Q: The target is a Rad52/22 family double-strand break repair protein, or possibly one domain of it: MAERKAKTDVPEKDNQEEKQEEKEVQQTLSDKIVNIRTLRANEIECRIGTINEKGCTLLLYKDARVDMRLLDEVFGPMNWKRDHEVVNGNLFCTISIYDEKKKEWVSKQDVGTESNTEKEKGQASDAFKRAGFNWGIGRELYSAPFIWVKLEPNEIFKSTSGKCSTYTKFSVSEIEYDENREVSKCIIVDNNGVIRYQFPIPKEKKSEKTQQNSSVFSGKQLKEAIDEVKVCKSRAEVNAVWKKYAAMQNNLEFKNEIQTMCKRFPK

The starting binder is a nanobody: EVQLVESGGGLVQAGGSLGLSCSASGLTFSALVMGWYRQAPGKQREFVARIFIDGDTRYADTVKGRFTISRDNAKNTVYLQMNSLKPEDTAVYYCSSMDLPPEEYWGQGTLVTVSS

Modelled complex:
Amino acid sequence: MAERKAKTDVPEKDNQEEKQEEKEVQQTLSDKIVNIRTLRANEIECRIGTINEKGCTLLLYKDARVDMRLLDEVFGPMNWKRDHEVVNGNLFCTISIYDEKKKEWVSKQDVGTESNTEKEKGQASDAFKRAGFNWGIGRELYSAPFIWVKLEPNEIFKSTSGKCSTYTKFSVSEIEYDENREVSKCIIVDNNGVIRYQFPIPKEKKSEKTQQNSSVFSGKQLKEAIDEVKVCKSRAEVNAVWKKYAAMQNNLEFKNEIQTMCKRFPK
Amino acid sequence: EVQLVESGGGLVQAGGSLGLSCSASGLTFSALVMGWYRQAPGKQREFVARIFIDGDTRYADTVKGRFTISRDNAKNTVYLQMNSLKPEDTAVYYCSSMDLPPEEYWGQGTLVTVSS
């Protein structure tokens, strides 16, 4: 009951415009889950997925306390609530958020799974996080890239059964999202702050692969290559310059100059 | 637990179409976020398409408008319809599932080769 005296006396015309704008905003937010902000780097944790003698995959996730902090931040601690109910032996969590414009509670729920010796706590936390995903909390984590991290031999330990493990710890140093709330940048560091993974993958590190090397050169190097093309006196010289500057073969300016000279010196 | 099996891969000419499917077993399929990834020789595995439990979909920019992901919960199957195929689409295509991050599962992959 935060704002009472203005609504009863507002002209009907103004009320209709406010309702239409409010309805459009609500529909947009519910369609895109735009109300709820994306996760910060320090709210995302890394878990090792698969691990072998060459490296491991990393999986990004969050814990339930991030969900609670986000609900408090976005909606206010008095404008959301959670309820737990056992239905046919399964623990459900309902998250209800107050829609101040419609003056009603909107609810979304999900079921938790049993875990370990703390079954009831684990199941309640799991149900809460699942209900949070139904509200869009942390859905961007499904857009995380496939993360592979090379491990050095001294980071890898084998059990007696031959299973590999590591004590190396990983954290998200930076994360960014595009207009569709999809992960567009992700930097992961180890416990010494050393970068172990970058998304997008830096093109300079693919020096021996055909596609990525064509873009690694300076503007000065490009000018030198183009100047060399321009002084060619035969098709053989043009072909030699093309091969000499293999890194520039996908550059449009270089390609155009080569093609121009090829026309001047037909085979 | 969860077992994902891709099928439908093969050789197709550029401009052609191919439909992939992925059968899931082990868990409640309707509760899984399903997706497709691909890995070309010498490259990292990359995202192709994702379908959420509510039917919402996402696509990589490189396939948007050409590929369609869909699911049939009664058959525990996710599909990838690939149209207007290009040689750059040549890769091993992997089916993926995710219950609640970080709980993920992968199939063994199916090879798609697009000839020029």

Where do they meet?

A: The nanobody's CDR2 and CDR3 converge on the target's helical residues K129, R130, F133, R139 and Y142. CDR3 also reaches strand residues R47, L59 and Y61, while the framework rests against target F146. Numbering is sequential along each chain and follows no antibody scheme. All structures and binding effects here are computed estimates, untested by experiment.

Q: With the starting design as the reference, what does R50I/D54Q/E104I do?

A: It is predicted to bind much more weakly. In the reference, CDR2's R50 hydrogen-bonds to the backbone of target Y142, D54 forms a salt bridge with target R139, and CDR3's E104 lies against target L59. Isoleucine cannot make that hydrogen bond, nor glutamine that salt bridge. Those losses may matter, but the variant has no reliable modeled placement.

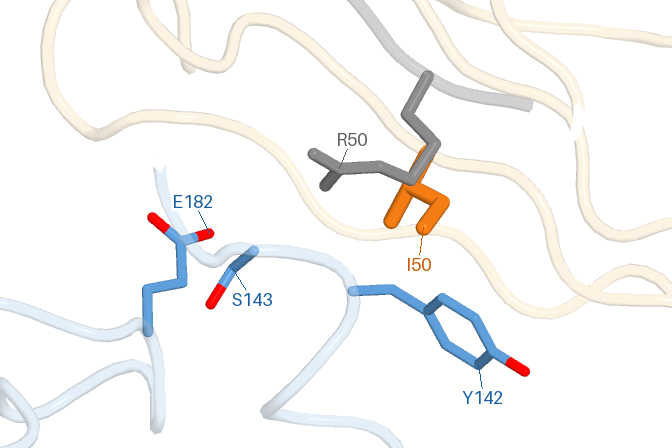
R50I near target Y142, S143 and E182, with the old side chain gray, the new one orange and target residues blue. Here and below, any dashes link polar atoms that lie close in one sampled model; the discussion ignores those that don't recur across predictions.

Q: What about V33I/D54T/P102G?

A: This scores below the reference. CDR1's V33 touches target Y142, and CDR3's P102 sits against target R47, L59 and Y61. Glycine could loosen the loop, and threonine drops the charge facing target R139, but the variant's position is too uncertain to confirm either explanation.

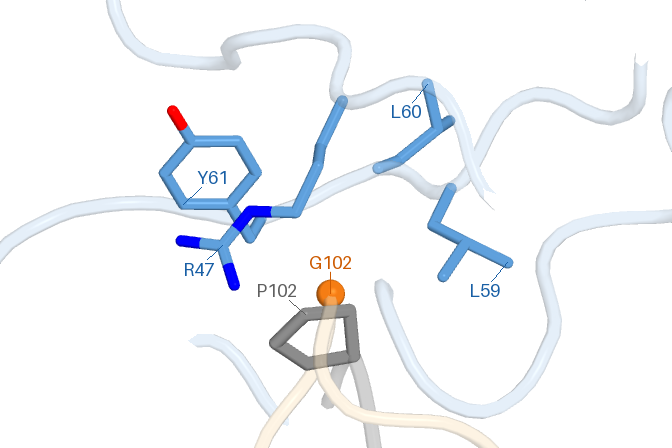
P102G beside target R47, L59, L60 and Y61.

Q: And F52Y/L100N/P101I?

A: Weaker binding is predicted, with no dependable pose. Binder F52 and P101 normally touch target Y142, while L100 lies along target K129, R130 and F133. Asparagine may cover that surface less well than leucine, though any of the three mutations could be responsible.

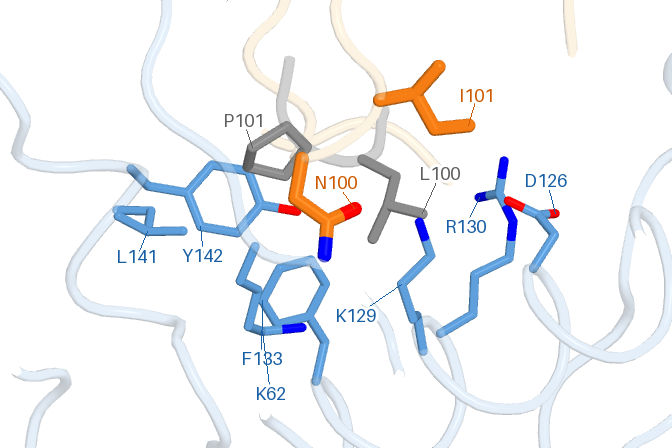
L100N and P101I, overlaid on the earlier pose, near target K129, R130, F133 and Y142.

Q: How does F52V/I53D/P102F fare?

A: It scores far below the reference, and its docking is unresolved. Valine removes the CDR2 ring next to target Y142, aspartate adds charge where I53 only grazes target N134, and phenylalanine may crowd the strands beside binder position 102.

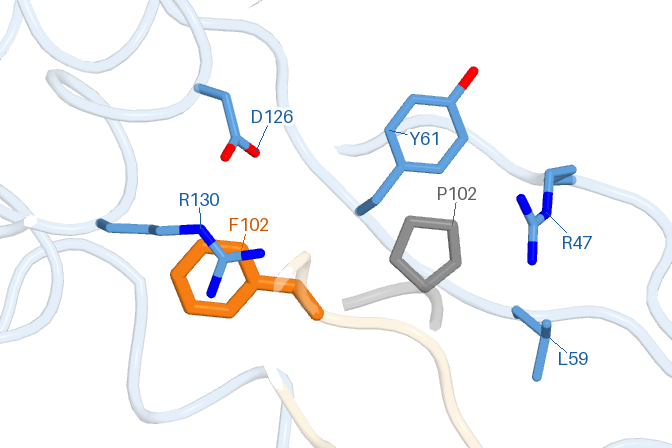
P102F, overlaid on the earlier pose, near target R47, L59 and Y61.

Q: What happens with P102Q alone?

A: Predicted binding is much weaker. This loss belongs to one mutation, although no trustworthy pose shows why. In the starting design, glutamine presumably cannot replace proline's loop constraint or its fit against target R47, L59 and Y61.

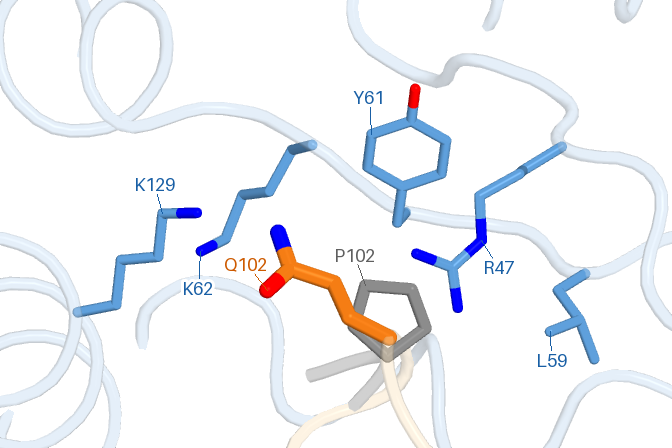
P102Q near target R47, L59, Y61 and K129.

Q: What comes of R50K/E103P?

A: The pair falls far below the reference in score. Lysine keeps the charge but may miss R50's hydrogen bond to target Y142. Proline removes CDR3's salt bridge from E103 to target R47 and restricts the backbone. With the complex uncertain, neither can be singled out.

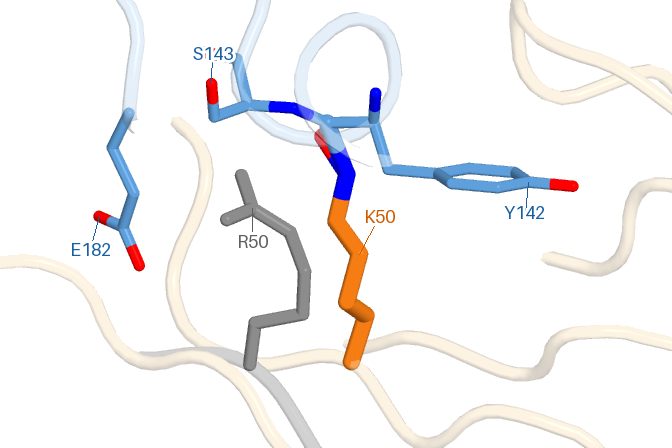
R50K beside target Y142, S143 and E182.

Q: And D54Y/P101D?

A: It is expected to bind far more weakly, and no clear pose emerges. Tyrosine gives up the salt bridge to target R139. Aspartate puts a charge where proline meets the rings of target F133 and Y142, plausibly a poor environment for it.

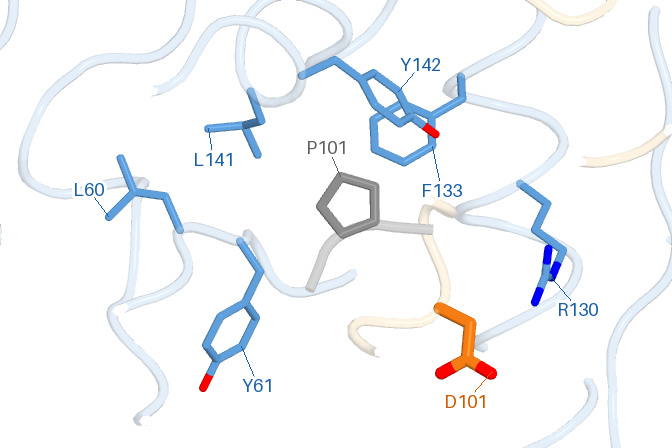
P101D, overlaid on the earlier pose, near target F133, L141 and Y142.

Q: What does F29R do in CDR1?

A: It is predicted to bind much more tightly and becomes the reference. F29 has no consistent target contact. Arginine hydrogen-bonds to the backbone of target V111, lies against V111, T113 and R130, and pairs with D126, despite R130's nearby positive charge.

The nanobody also shifts: its S30 backbone bonds to target R130, and its L32 meets R130 and F133, while F52 and P101 leave target Y142. The gain may reflect this broader CDR1 engagement as well as arginine's own contacts.

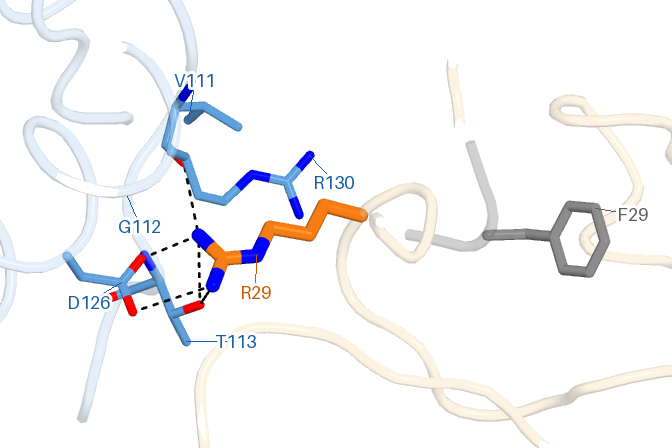
F29R near target V111, T113, D126 and R130, with the old binder overlaid on the new pose.

Q: With R29 in place, what about R58S/M98S/P102E?

A: This scores above the reference and replaces it. In CDR2, S58 trades a salt bridge with target E182 for a hydrogen bond. In CDR3, S98 keeps methionine's contact with target Y142. E102 forms a salt bridge with target K129, touches Y61 and bonds through its backbone to R47. Binder F52 also regains target Y142, and T28 bonds to target T113.

Glutamate offers K129 a charge that the earlier substitutions at 102 lack. That may help, but the pose and two other residues also differ from those trials.

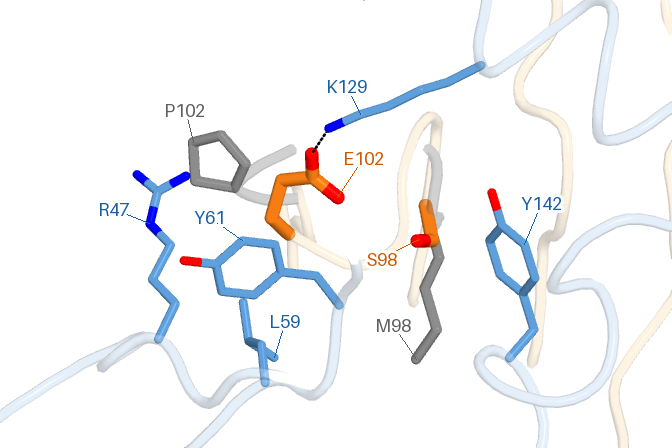
P102E and M98S among target R47, L59, Y61, K129 and Y142.

Q: What follows from L32R/I53P?

A: Much weaker binding is predicted. CDR1's L32 nestles among target R130, F133 and Y142. Arginine loses Y142 and brings positive charge close to R130, a likely penalty. Proline loses I53's faint contacts and may distort CDR2. The pose moves, breaking hydrogen bonds from binder T28, S30 and D99.

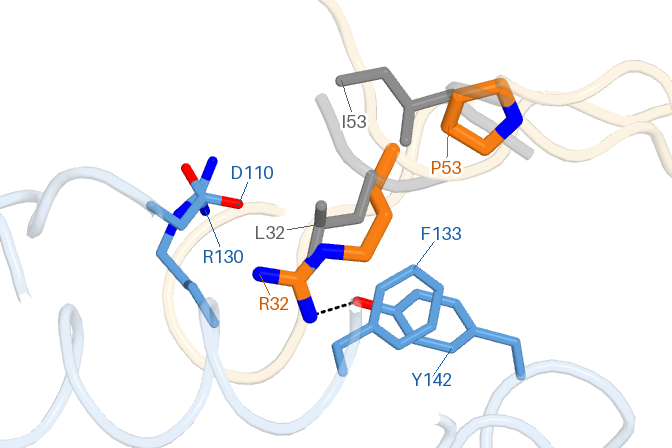
L32R and I53P near target R130, F133 and Y142.

Q: And F52N by itself?

A: It scores below the reference. The phenylalanine lies against target F133, R139 and Y142, whereas asparagine makes no lasting contact. Binder D54 also loses its salt bridge to R139, suggesting that the ring both fills this patch and steadies CDR2.

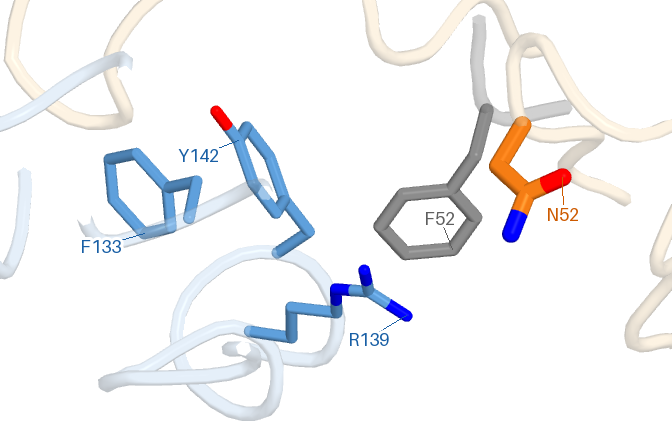
F52N beside target F133, R139 and Y142.

Q: What does T28I do?

A: The variant is predicted to bind more weakly. Isoleucine still touches target T113 but lacks threonine's hydroxyl, so the lost hydrogen bond is the likely cost at this edge of CDR1.

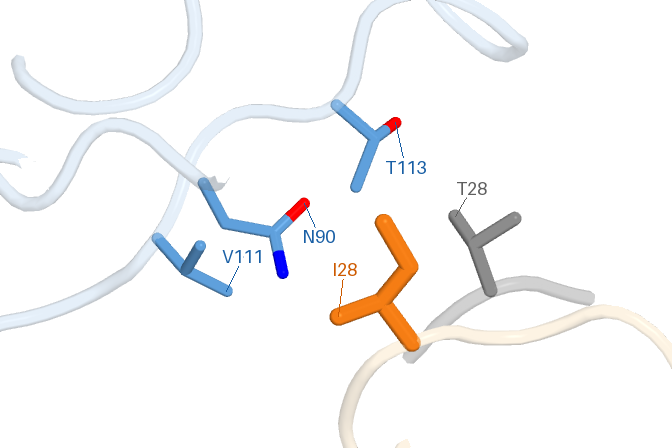
T28I near target N90, V111 and T113.

Q: How about I53T/D99Y?

A: It scores about level with the reference, which stays. In CDR3, D99 pairs with target R130 and bonds through its backbone to Y142, but sits near the like-charged D126. Tyrosine instead lies against D126 and R130 and hydrogen-bonds to T113 and R130. Binder T53 loses only marginal contacts, while T28 loses its bond to target T113. Gains and losses may cancel.

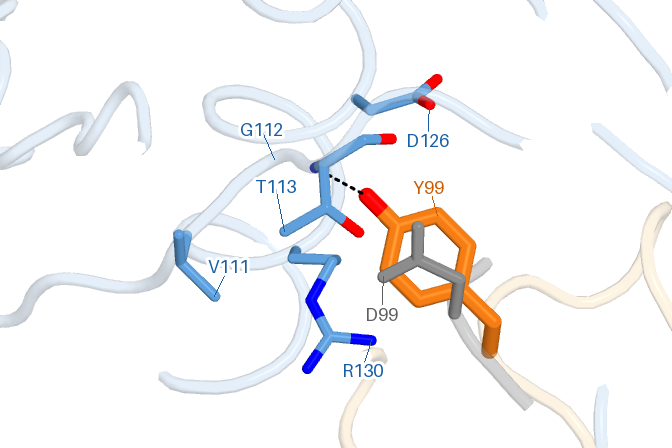
D99Y near target T113, D126 and R130.

Q: What happens on reversing the earlier mutation, with R29F?

A: Predicted binding becomes far weaker, and the placement turns unreliable. Phenylalanine cannot make arginine's bonds to target V111 and D126, and its ring may be ill suited to this polar site.

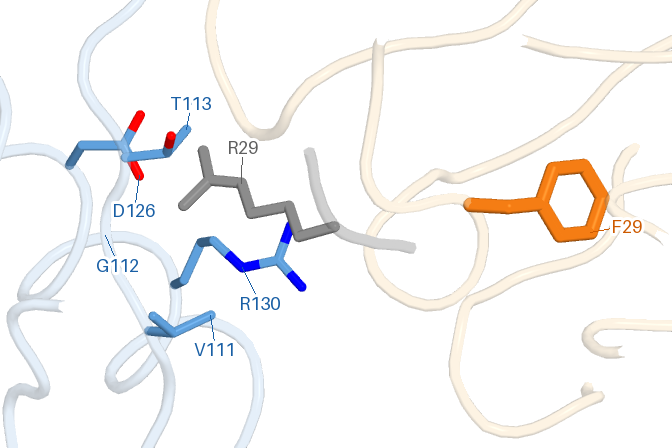
R29F, overlaid on the earlier pose, near target V111, T113, D126 and R130.

Q: And R29S/E104Q?

A: The score is essentially unchanged, so the reference stands. Serine only brushes target V111, T113 and R130, while Q104 keeps glutamate's contact with target L59. Arginine is therefore dispensable in this combination. Perhaps avoiding phenylalanine at 29 is what matters, or Q104 offsets a loss.

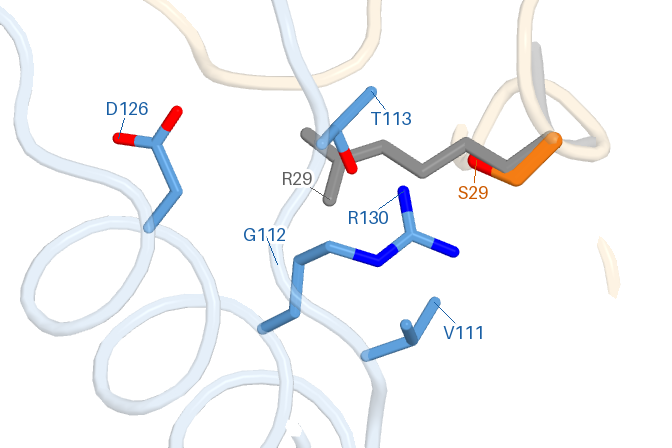
R29S near target V111, T113, D126 and R130.

Q: What does D99Y/E104Q give?

A: It is predicted to bind more tightly and becomes the reference. Y99 bonds through its backbone to target R130, Q104 stays against target L59, and binder L100 regains R130. Binder R29 loses its bonds to target V111 and D126, so contacts alone do not explain the gain. Removing two negative charges may ease repulsion near D126, but neither mutation appears alone, and each gives a level score with a different partner.

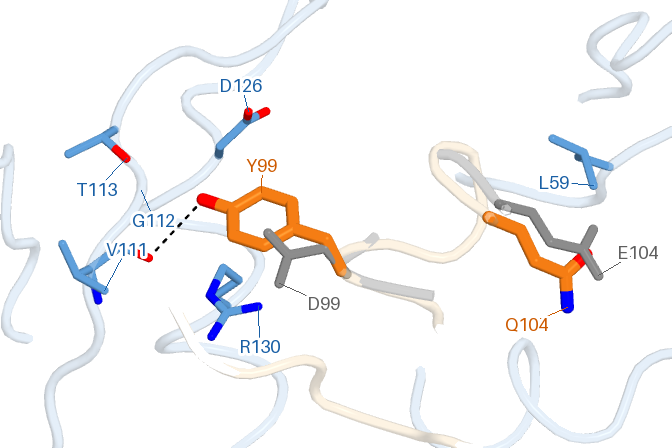
D99Y and E104Q near target L59, T113, D126 and R130.

Q: Which design is best overall?

A: The one carrying F29R/R58S/M98S/D99Y/P102E/E104Q, which scores far above the start and has a confidently modeled interface: EVQLVESGGGLVQAGGSLGLSCSASGLTRSALVMGWYRQAPGKQREFVARIFIDGDTSYADTVKGRFTISRDNAKNTVYLQMNSLKPEDTAVYYCSSSYLPEEQYWGQGTLVTVSS

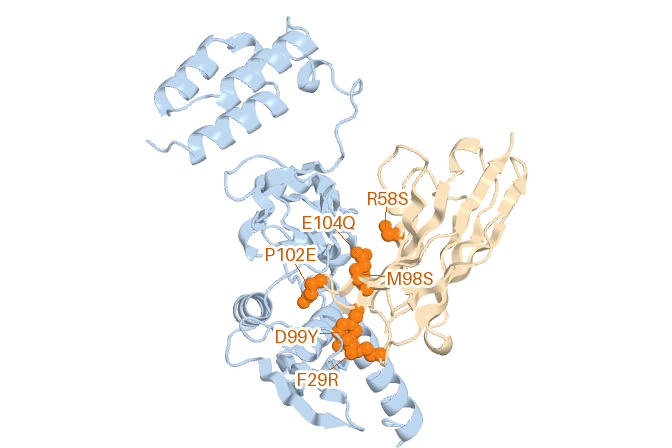
The final complex, with the target pale blue, the binder pale orange and side chains that differ from the start as orange spheres.

Q: What does this target want from a binder?

A: The predictions favor nonpolar cover around target F133 and Y142, supplied by binder L32, V33, F52 and P101, with L100 along K129 and R130 and framework Y37, R45 and W106 against F146. Around that core they favor matched polar partners: binder D54 and D56 for target R139, E102 for K129, and R50 and S58 for E182. Of these positions, the ring at 52 has direct support from a single mutation.

In CDR1, they favor threonine over isoleucine at 28 and a polar residue at 29, where arginine has the best support. In CDR3, Y99 and Q104 are favored together. They disfavor phenylalanine at 29, asparagine at 52 and, in the starting design, glutamine at 102. Evidence from combined mutations also cautions against charge at 32 or 101, and against giving up R50 or D54.